Engineer: What is the target, and where does the binder sit?

Analyst: The target is ArsD, the arsenical resistance operon transcriptional repressor from Lentisphaerota. A nanobody sits on a largely acidic surface of strands, flanking helices and loops. All structures and binding effects here are computed predictions, not experimental measurements.

Engineer: The target sequence is MKTLKIYDPPMCCSTGVCGPSVNSELVSFAGTVNGLKKAGINVERYNLSQQPQAFVMNPEVQRFLKEKGQQGLPIIFFNDDVAFEGRYPSRQELLDIVNIDSFPSENCKCKEGSKCCSGN

The starting nanobody, numbered sequentially like the target, is EVQLVESGGGLVQPGGSLRLSCAASGVTFDYNTMGWFRQAPGKGREFVATHSRGYVTDRTNYADSVKGRFTISRDNAGNSVYLQMNSLRAEDTAVYYCLFRPPRGASSPGPYQYWGQGTQVTVSS

Predicted structure:
Amino acid sequence: MKTLKIYDPPMCCSTGVCGPSVNSELVSFAGTVNGLKKAGINVERYNLSQQPQAFVMNPEVQRFLKEKGQQGLPIIFFNDDVAFEGRYPSRQELLDIVNIDSFPSENCKCKEGSKCCSGN
Amino acid sequence: EVQLVESGGGLVQPGGSLRLSCAASGVTFDYNTMGWFRQAPGKGREFVATHSRGYVTDRTNYADSVKGRFTISRDNAGNSVYLQMNSLRAEDTAVYYCLFRPPRGASSPGPYQYWGQGTQVTVSS
Repeated sequence: MKTLKIYDPPMCCSTGVCGPSVNSELVSFAGTVNGLKKAGINVERYNLSQQPQAFVMNPEVQRFLKEKGQQGLPIIFFNDDVAFEGRYPSRQELLDIVNIDSFPSENCKCKEGSKCCSGN
Repeated sequence: EVQLVESGGGLVQPGGSLRLSCAASGVTFDYNTMGWFRQAPGKGREFVATHSRGYVTDRTNYADSVKGRFTISRDNAGNSVYLQMNSLRAEDTAVYYCLFRPPRGASSPGPYQYWGQGTQVTVSS
């Protein structure tokens, strides 16, 4: 089962996309995470101000904070391996990680809308 | 400029053993994942084993088909990964590819994963 665990710096809400001040990077990241949830990826997301217990309960995060401090956040795990730290991944970066155990299909050189690239 | 060099492949009889090695150069990450995938003729690449270094614990994962027969390990410096393959079977015949996956961070440019060129393992009487 594919699991993404996201440990954010202190935030006013679970995505950091709240109130009148909007960070476009966080908006893009939240959208990508939502797409992964809809695609069946198990996602756990915590921030230090609202879910501090989650940080305490994960020994890997405890050690990370001891070594790097909270300014080293975010830290993101994929299947319990560290995947990103110190910045948010782009959409493509996140997609590449969640597909790590698959190779590209044999060459499929199709234009958009072609049946040979439609999946299944 | 990460490079992966596999070695230790060869021809072995069923029930025999081989030890694969993969040395990574051009890397200095404290934590990363290294491991092995294999590709048999006419099949896709399949997962064999991984060794992940974390902040507190290292973790190993194995494909069900190799559990109890294969053991992945890493040298103390962390730049080489080994696959001890015991009780080899004909179905283990494949090209074995080394995998290296560093974490991505502000100072970690480059691809999300690196592959070696492969080493052939042939199990045949």

What happens with the nanobody mutations Val56→Leu and Gly105→Pro?

Analyst: Val56 in CDR2 rests against target Pro59, Glu60 and Arg63, while the backbone of Gly105 in CDR3 hydrogen-bonds to target Arg87. Predicted binding is weaker. No reliable pose emerges, so the cause is unclear.

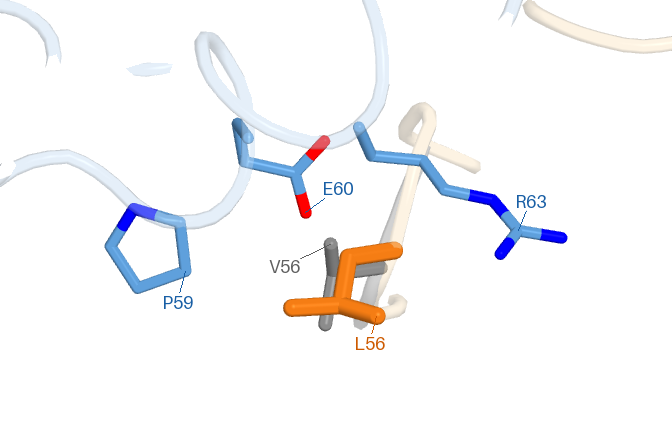
Val56→Leu beside target Pro59, Glu60 and Arg63, with the old side chain gray, the new one orange and target residues blue. Each close-up shows one of several predicted models, with close polar atoms joined by dashes; some don't hold up in repeat predictions, and the text doesn't count them.

Engineer: And Tyr55→Arg with Arg59→Lys, in CDR2?

Analyst: Tyr55 lies against target Glu60, Arg63, Phe64, Glu67 and Val82 and hydrogen-bonds to Glu85; Arg59 salt-bridges target Asp81. The pair is predicted to be harmless, but brings no gain and is not kept. Lys59 preserves the bridge, and Arg55 adds bridges to target Glu67 and Glu85, perhaps offsetting lost packing.

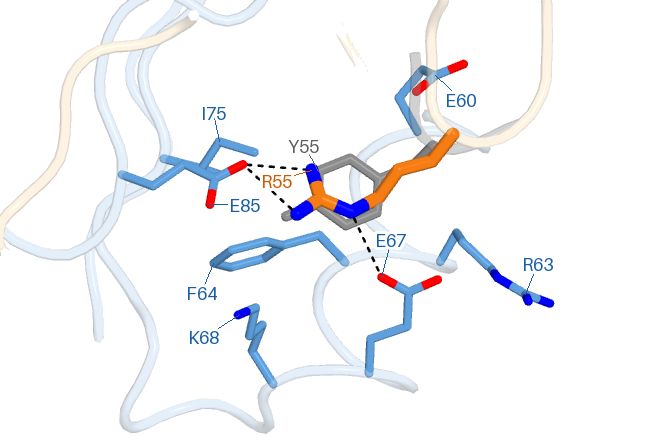
Tyr55→Arg among target Arg63, Phe64, Glu67 and Glu85.

Engineer: What about Arg104→Val and Ser107→Tyr, in CDR3?

Analyst: Arg104 pairs its backbone with target Ala83 and Glu85 and touches Phe84, close to the target's positive Arg87. Ser107 has no stable contact. This design outperforms the start in silico and becomes the current lead. Val104 keeps the pairing, Tyr107 meets target Lys68, Glu85 and Gly86, and binder Ala106 gains a backbone bond to Glu85. Less repulsion and more packing may both contribute.

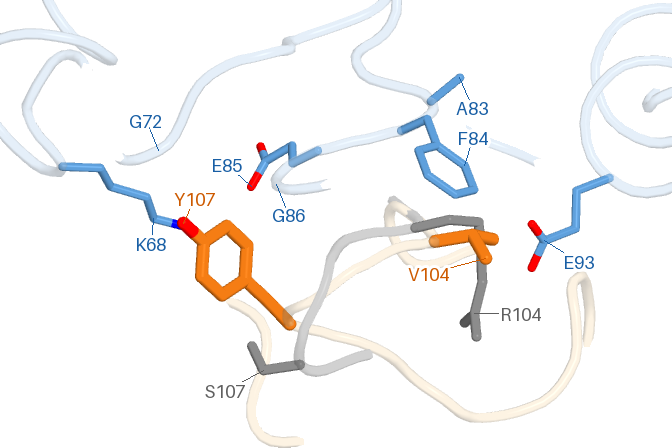
Arg104→Val and Ser107→Tyr near target Lys68, Phe84 and Glu85, with the old binder overlaid on the new pose.

Engineer: How do Arg59→His and Gly105→Asp fare?

Analyst: Arg59 bridges to target Asp81 and bonds to the backbone of Asn79 and Asp80; Gly105 grazes target Phe84, Glu85 and Arg87. The variant is much less likely to bind, by the model. It has no dependable pose, though a more negative binder plausibly suits this acidic site poorly.

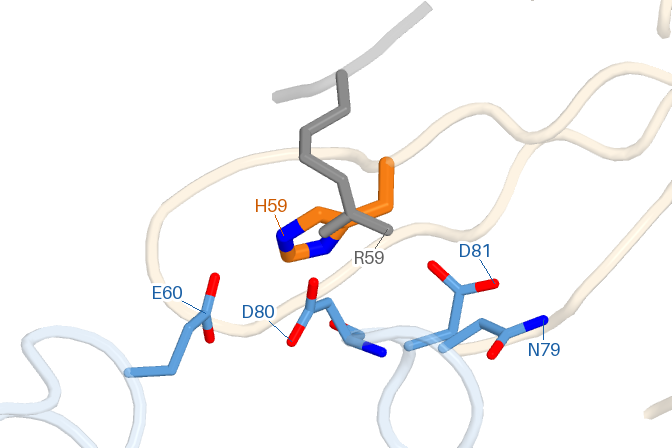
Arg59→His beside target Asn79, Asp80 and Asp81.

Engineer: Gly105→Asn with Tyr112→Arg?

Analyst: Gly105 makes only glancing contact, and Tyr112 in CDR3 brushes target Asp96. This step is expected to reduce affinity. Asn105 touches target Glu85, and Arg112 bridges to target Glu93 but approaches Arg87. That repulsion, or the loss of binder Ala106's backbone bond, may outweigh the gains.

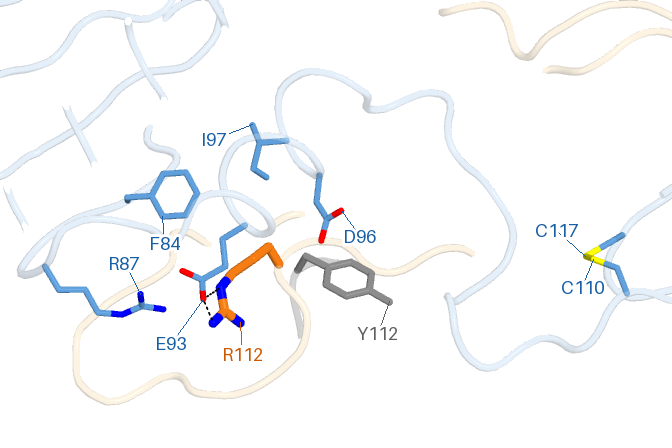
Tyr112→Arg near target Phe84, Arg87 and Glu93.

Engineer: What of Gly54→Tyr and Tyr55→His?

Analyst: Gly54 in CDR2 skims target Glu60, while Tyr55 spans the target's helix and strand. Predicted binding is far weaker, with no trustworthy pose. Crowding at 54 or reduced reach at 55 could be responsible.

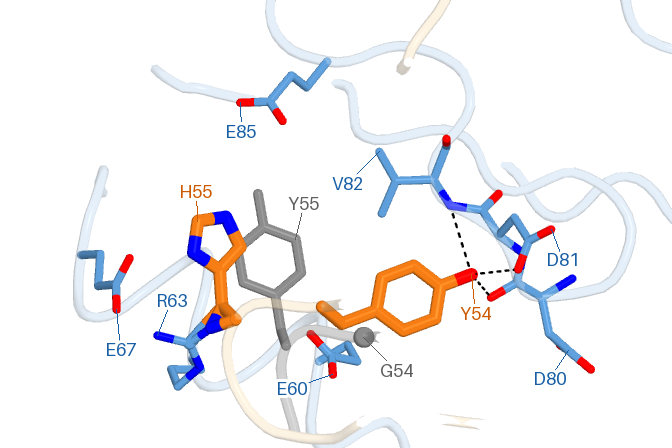
Gly54→Tyr and Tyr55→His near target Glu60, Arg63 and Glu85.

Engineer: And Ser52→Val, Tyr55→Val and Ala106→Tyr?

Analyst: Ser52 in CDR2 hydrogen-bonds to target Asp81; Tyr55 and the Ala106 backbone both bond to target Glu85. The trio is predicted to be very harmful. The pose is unresolved, but valines cannot make side-chain hydrogen bonds, which may matter.

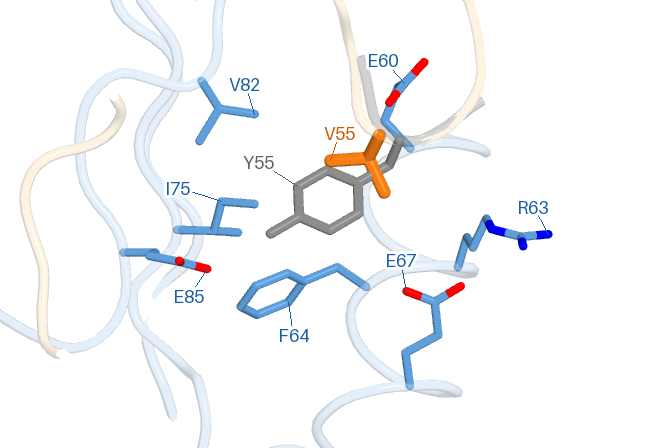
Tyr55→Val among target Arg63, Phe64 and Glu85.

Engineer: What follows from Val56→Glu and Pro103→Asn?

Analyst: Val56 sits on target Pro59, Glu60 and Arg63, and Pro103 in CDR3 on target Val82 and Glu85. The design underperforms the current lead in silico. Asn103 adds a hydrogen bond to Glu85, but Glu56 loses the Arg63 contact and puts negative charge beside Glu60, a possible penalty.

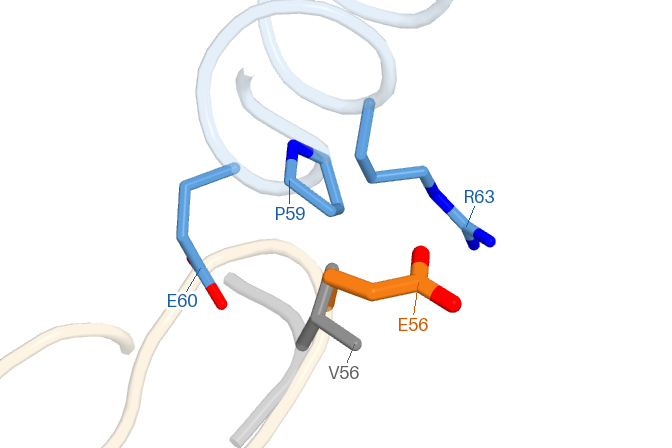
Val56→Glu beside target Pro59, Glu60 and Arg63.

Engineer: How about Val104→Arg and Tyr107→Asp?

Analyst: Val104 pairs with the target strand, and Tyr107 leans on target Lys68, Glu85 and Gly86. Expected affinity falls sharply. Arg104 again neighbours target Arg87, Asp107 finds no lasting partner, and binder Ala106 loses its backbone bond, apparently undoing the earlier gains.

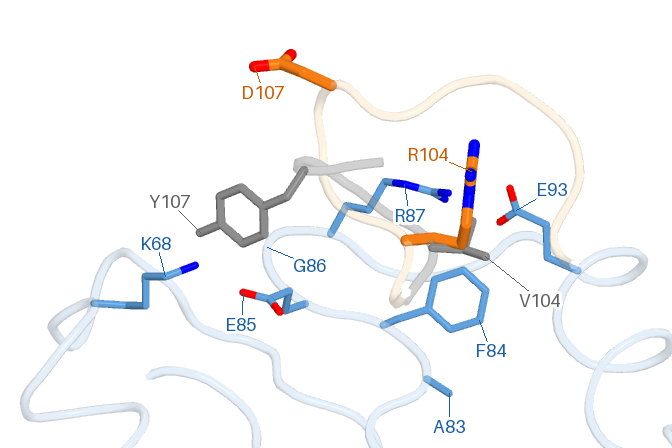
Val104→Arg and Tyr107→Asp near target Lys68, Glu85 and Arg87.

Engineer: Thr33→Arg, Tyr55→Leu and Tyr107→Pro?

Analyst: Thr33 in CDR1 hardly reaches target Asp81, while both tyrosines contact target Glu85 and the nearby helix. By the model, binding is less likely. The pose moves and Arg33 bridges to Asp81, but Leu55 lacks the Glu85 hydrogen bond and Pro107 retains little contact. Those losses probably outweigh the bridge.

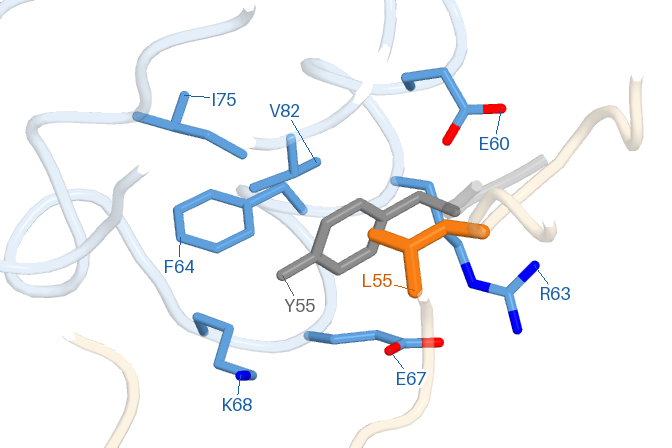
Tyr55→Leu beside target Glu60, Arg63 and Phe64.

Engineer: What do Gly54→Asp and Arg59→Lys do?

Analyst: Gly54 lies just by target Glu60, and Arg59 engages target Asn79 through Asp81. Predicted binding is much weaker, and no pose is convincing. Lys59 is tolerated alongside Arg55 in the earlier step, so suspicion falls on Asp54 repelling Glu60, though no variant isolates it.

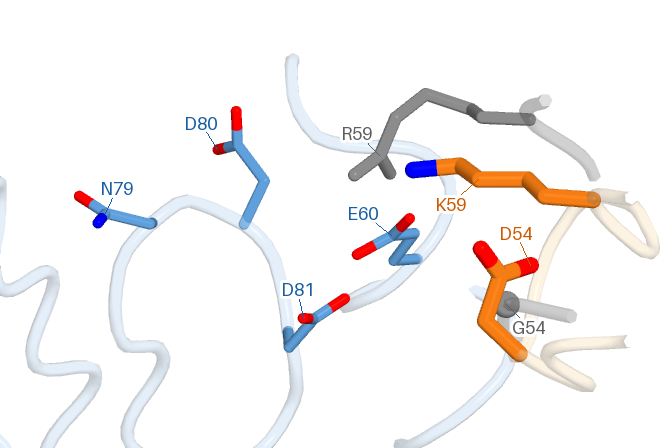
Gly54→Asp and Arg59→Lys near target Glu60, Asp80 and Asp81.

Engineer: And Ser52→Arg, Thr57→Lys and Arg101→Tyr?

Analyst: Ser52 bonds to target Asp81, the Thr57 backbone to target Glu60, and Arg101 in CDR3 to the backbone of target Ile100. This set underperforms badly in silico. There is no reliable pose to explain why, but added positive charge evidently guarantees nothing.

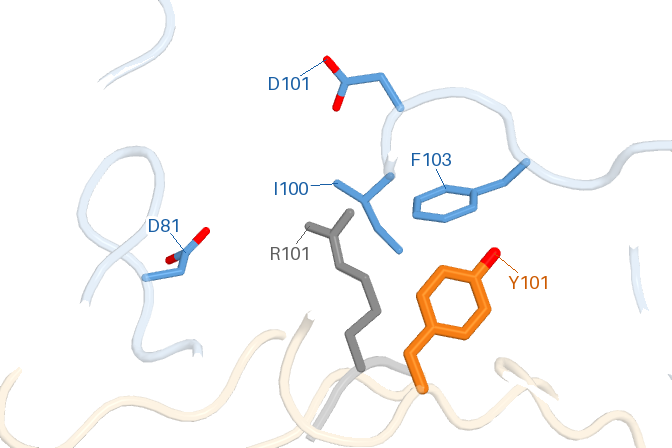
Arg101→Tyr near target Asp81, Ile100 and Phe103.

Engineer: What about Pro103→Val and Gln113→Asn?

Analyst: Pro103 contacts target Val82 and Glu85; Gln113 in CDR3 grazes target Ile100, Ser102 and Pro104. The pair is expected to enhance affinity and joins the current lead. Val103 also reaches target Phe84, Asn113 bonds to the backbone of target Asp96, and binder Arg101 to that of Asp96 and Ile97. Either mutation could underlie the better fit.

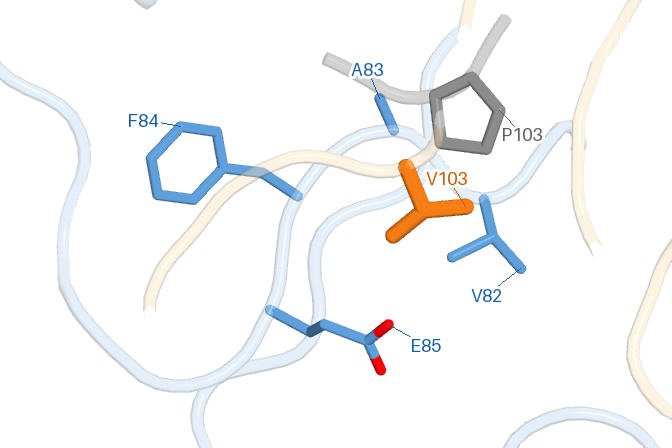
Pro103→Val against target Val82, Phe84 and Glu85.

Engineer: Thr33→Ile with Tyr55→Gly?

Analyst: Thr33 brushes target Asp81, and Tyr55 still covers the helix and bonds to target Glu85. The predicted effect is strongly harmful. Ile33 touches Asp81, but Gly55 offers only backbone bonds to target Glu60 and Arg63. Losing the ring's contacts is a likely cost.

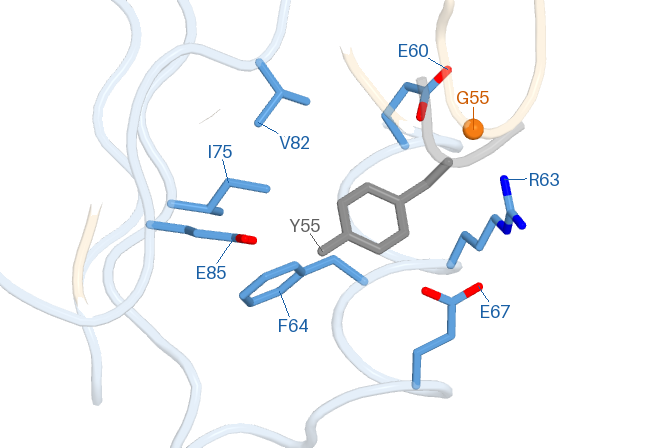
Tyr55→Gly among target Glu60, Arg63, Phe64 and Glu85.

Engineer: How do Asp30→Ser, Asn32→Gly and Asp58→Ala fare?

Analyst: None of these CDR1 and CDR2 residues touches the target consistently. Predicted binding is stronger, making this the current lead. The replacements make no steady contact either, but the pose shifts. Binder Thr33 bonds to target Asp81 and Tyr107 gains target Phe64 and Gly72, while Tyr55 loses some packing. Removing two negative charges may help indirectly, as may altered loop flexibility.

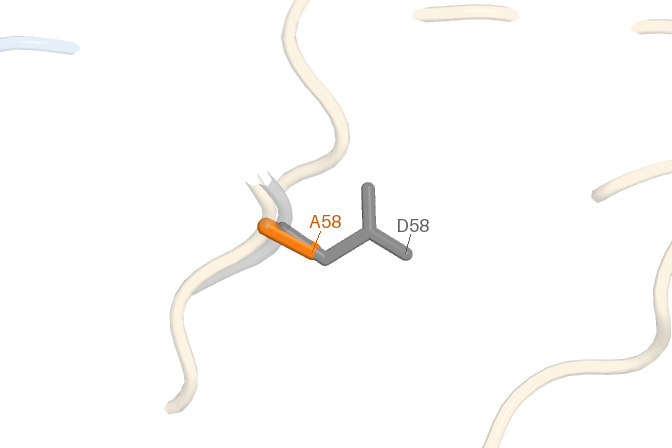
Asp58→Ala with the old binder overlaid on the new pose and no target residue close enough to draw.

Engineer: And Ser52→Tyr with Arg59→Pro?

Analyst: Both old residues hold target Asp81, by hydrogen bond and salt bridge respectively. The model makes this variant far less likely to bind. In an altered pose, Tyr52 contacts target Asp81 and Val82, while Pro59 scarcely reaches Asp81. Losing both polar links to that aspartate probably hurts.

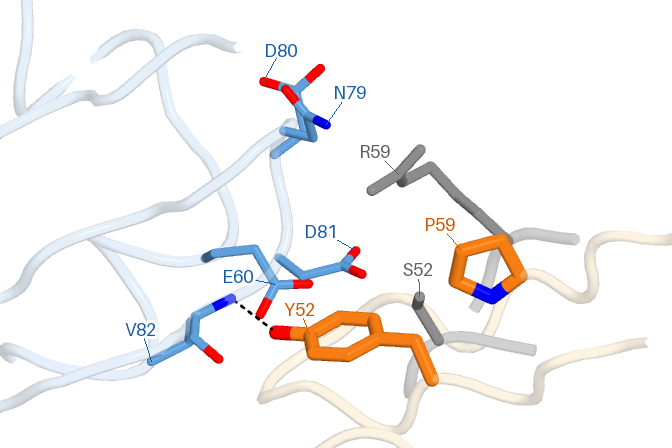
Ser52→Tyr and Arg59→Pro near target Asp80, Asp81 and Val82.

Engineer: What of Thr57→Arg, Val104→Tyr and Ala106→Asn?

Analyst: Thr57 bonds to target Glu60 through both side chain and backbone; Val104 and Ala106 pair with the target's backbone at Glu85. Expected affinity is greatly reduced. The binder shifts, and although Tyr104 stays paired, Asn106 bonds to target Gly86 instead and Arg57 turns its side chain to target Asp80. These exchanges may be poor ones, and binder Tyr107 also loses contacts.

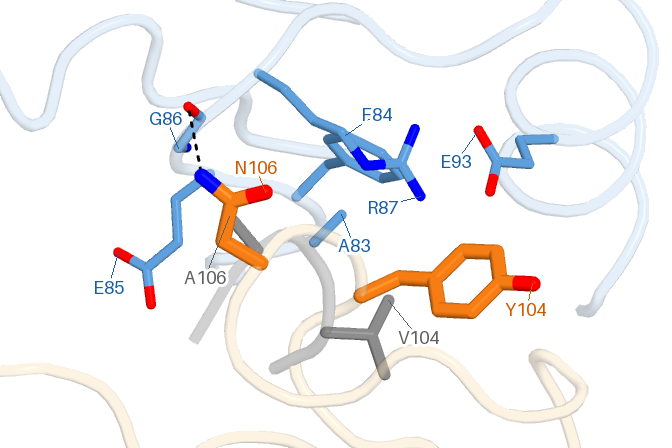
Val104→Tyr and Ala106→Asn along target Ala83 through Arg87.

Engineer: Gly105→Gln and Asn113→Leu?

Analyst: Gly105 skims the target strand, and Asn113 bonds to the backbone of target Asp96. In silico, this falls far below the current lead. The pose changes, with Gln105 touching target Glu85 and Leu113 touching target Asp96, Ile97 and Ile100. Binder positions 101 and 113 lose their bonds to that helix's backbone, which the extra packing seemingly cannot replace.

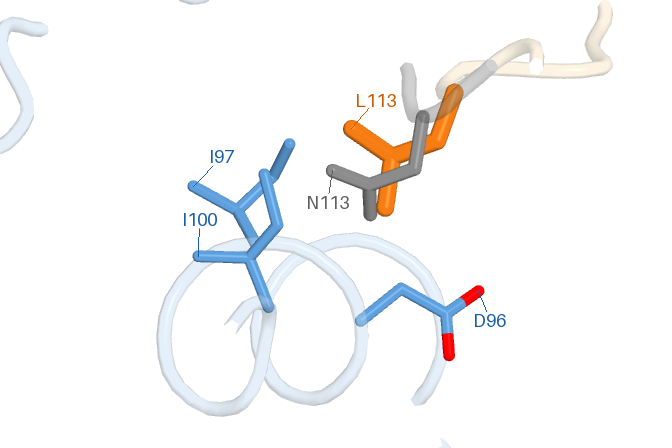
Asn113→Leu beside target Asp96, Ile97 and Ile100.

Engineer: Which design comes out best overall?

Analyst: The one carrying Asp30→Ser, Asn32→Gly, Asp58→Ala, Pro103→Val, Arg104→Val, Ser107→Tyr and Gln113→Asn. Its predicted binding is far stronger than the start's, with a confidently modelled interface. Its sequence is EVQLVESGGGLVQPGGSLRLSCAASGVTFSYGTMGWFRQAPGKGREFVATHSRGYVTARTNYADSVKGRFTISRDNAGNSVYLQMNSLRAEDTAVYYCLFRPVVGAYSPGPYNYWGQGTQVTVSS

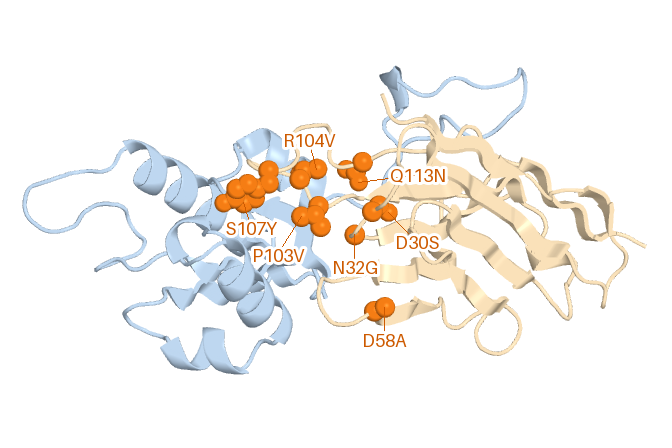
The final complex, with the target pale blue, the binder pale orange and side chains that differ from the start as orange spheres.

Engineer: So what does this target want from a binder?

Analyst: The predictions favor a CDR3 that pairs its backbone with target Ala83 and Glu85, using valines at 103 and 104, small Gly105 and Ala106, and aromatic Tyr107. Binder Arg101 and Asn113 supply hydrogen bonds to the backbone at target Asp96 and Ile97.

They also favor polar Thr33 and Ser52 and a positive residue at 59 around target Asp81, with Val56 and Thr57 at target Glu60. Binder position 55 suits a long side chain that packs and bonds to target Glu85, such as tyrosine or possibly arginine.

They disfavor acidic residues near the target's acidic patches, positive charge beside target Arg87, and replacing binder Gly54 or Gly105. Because the mutations all come in groups, each single-position preference remains an inference.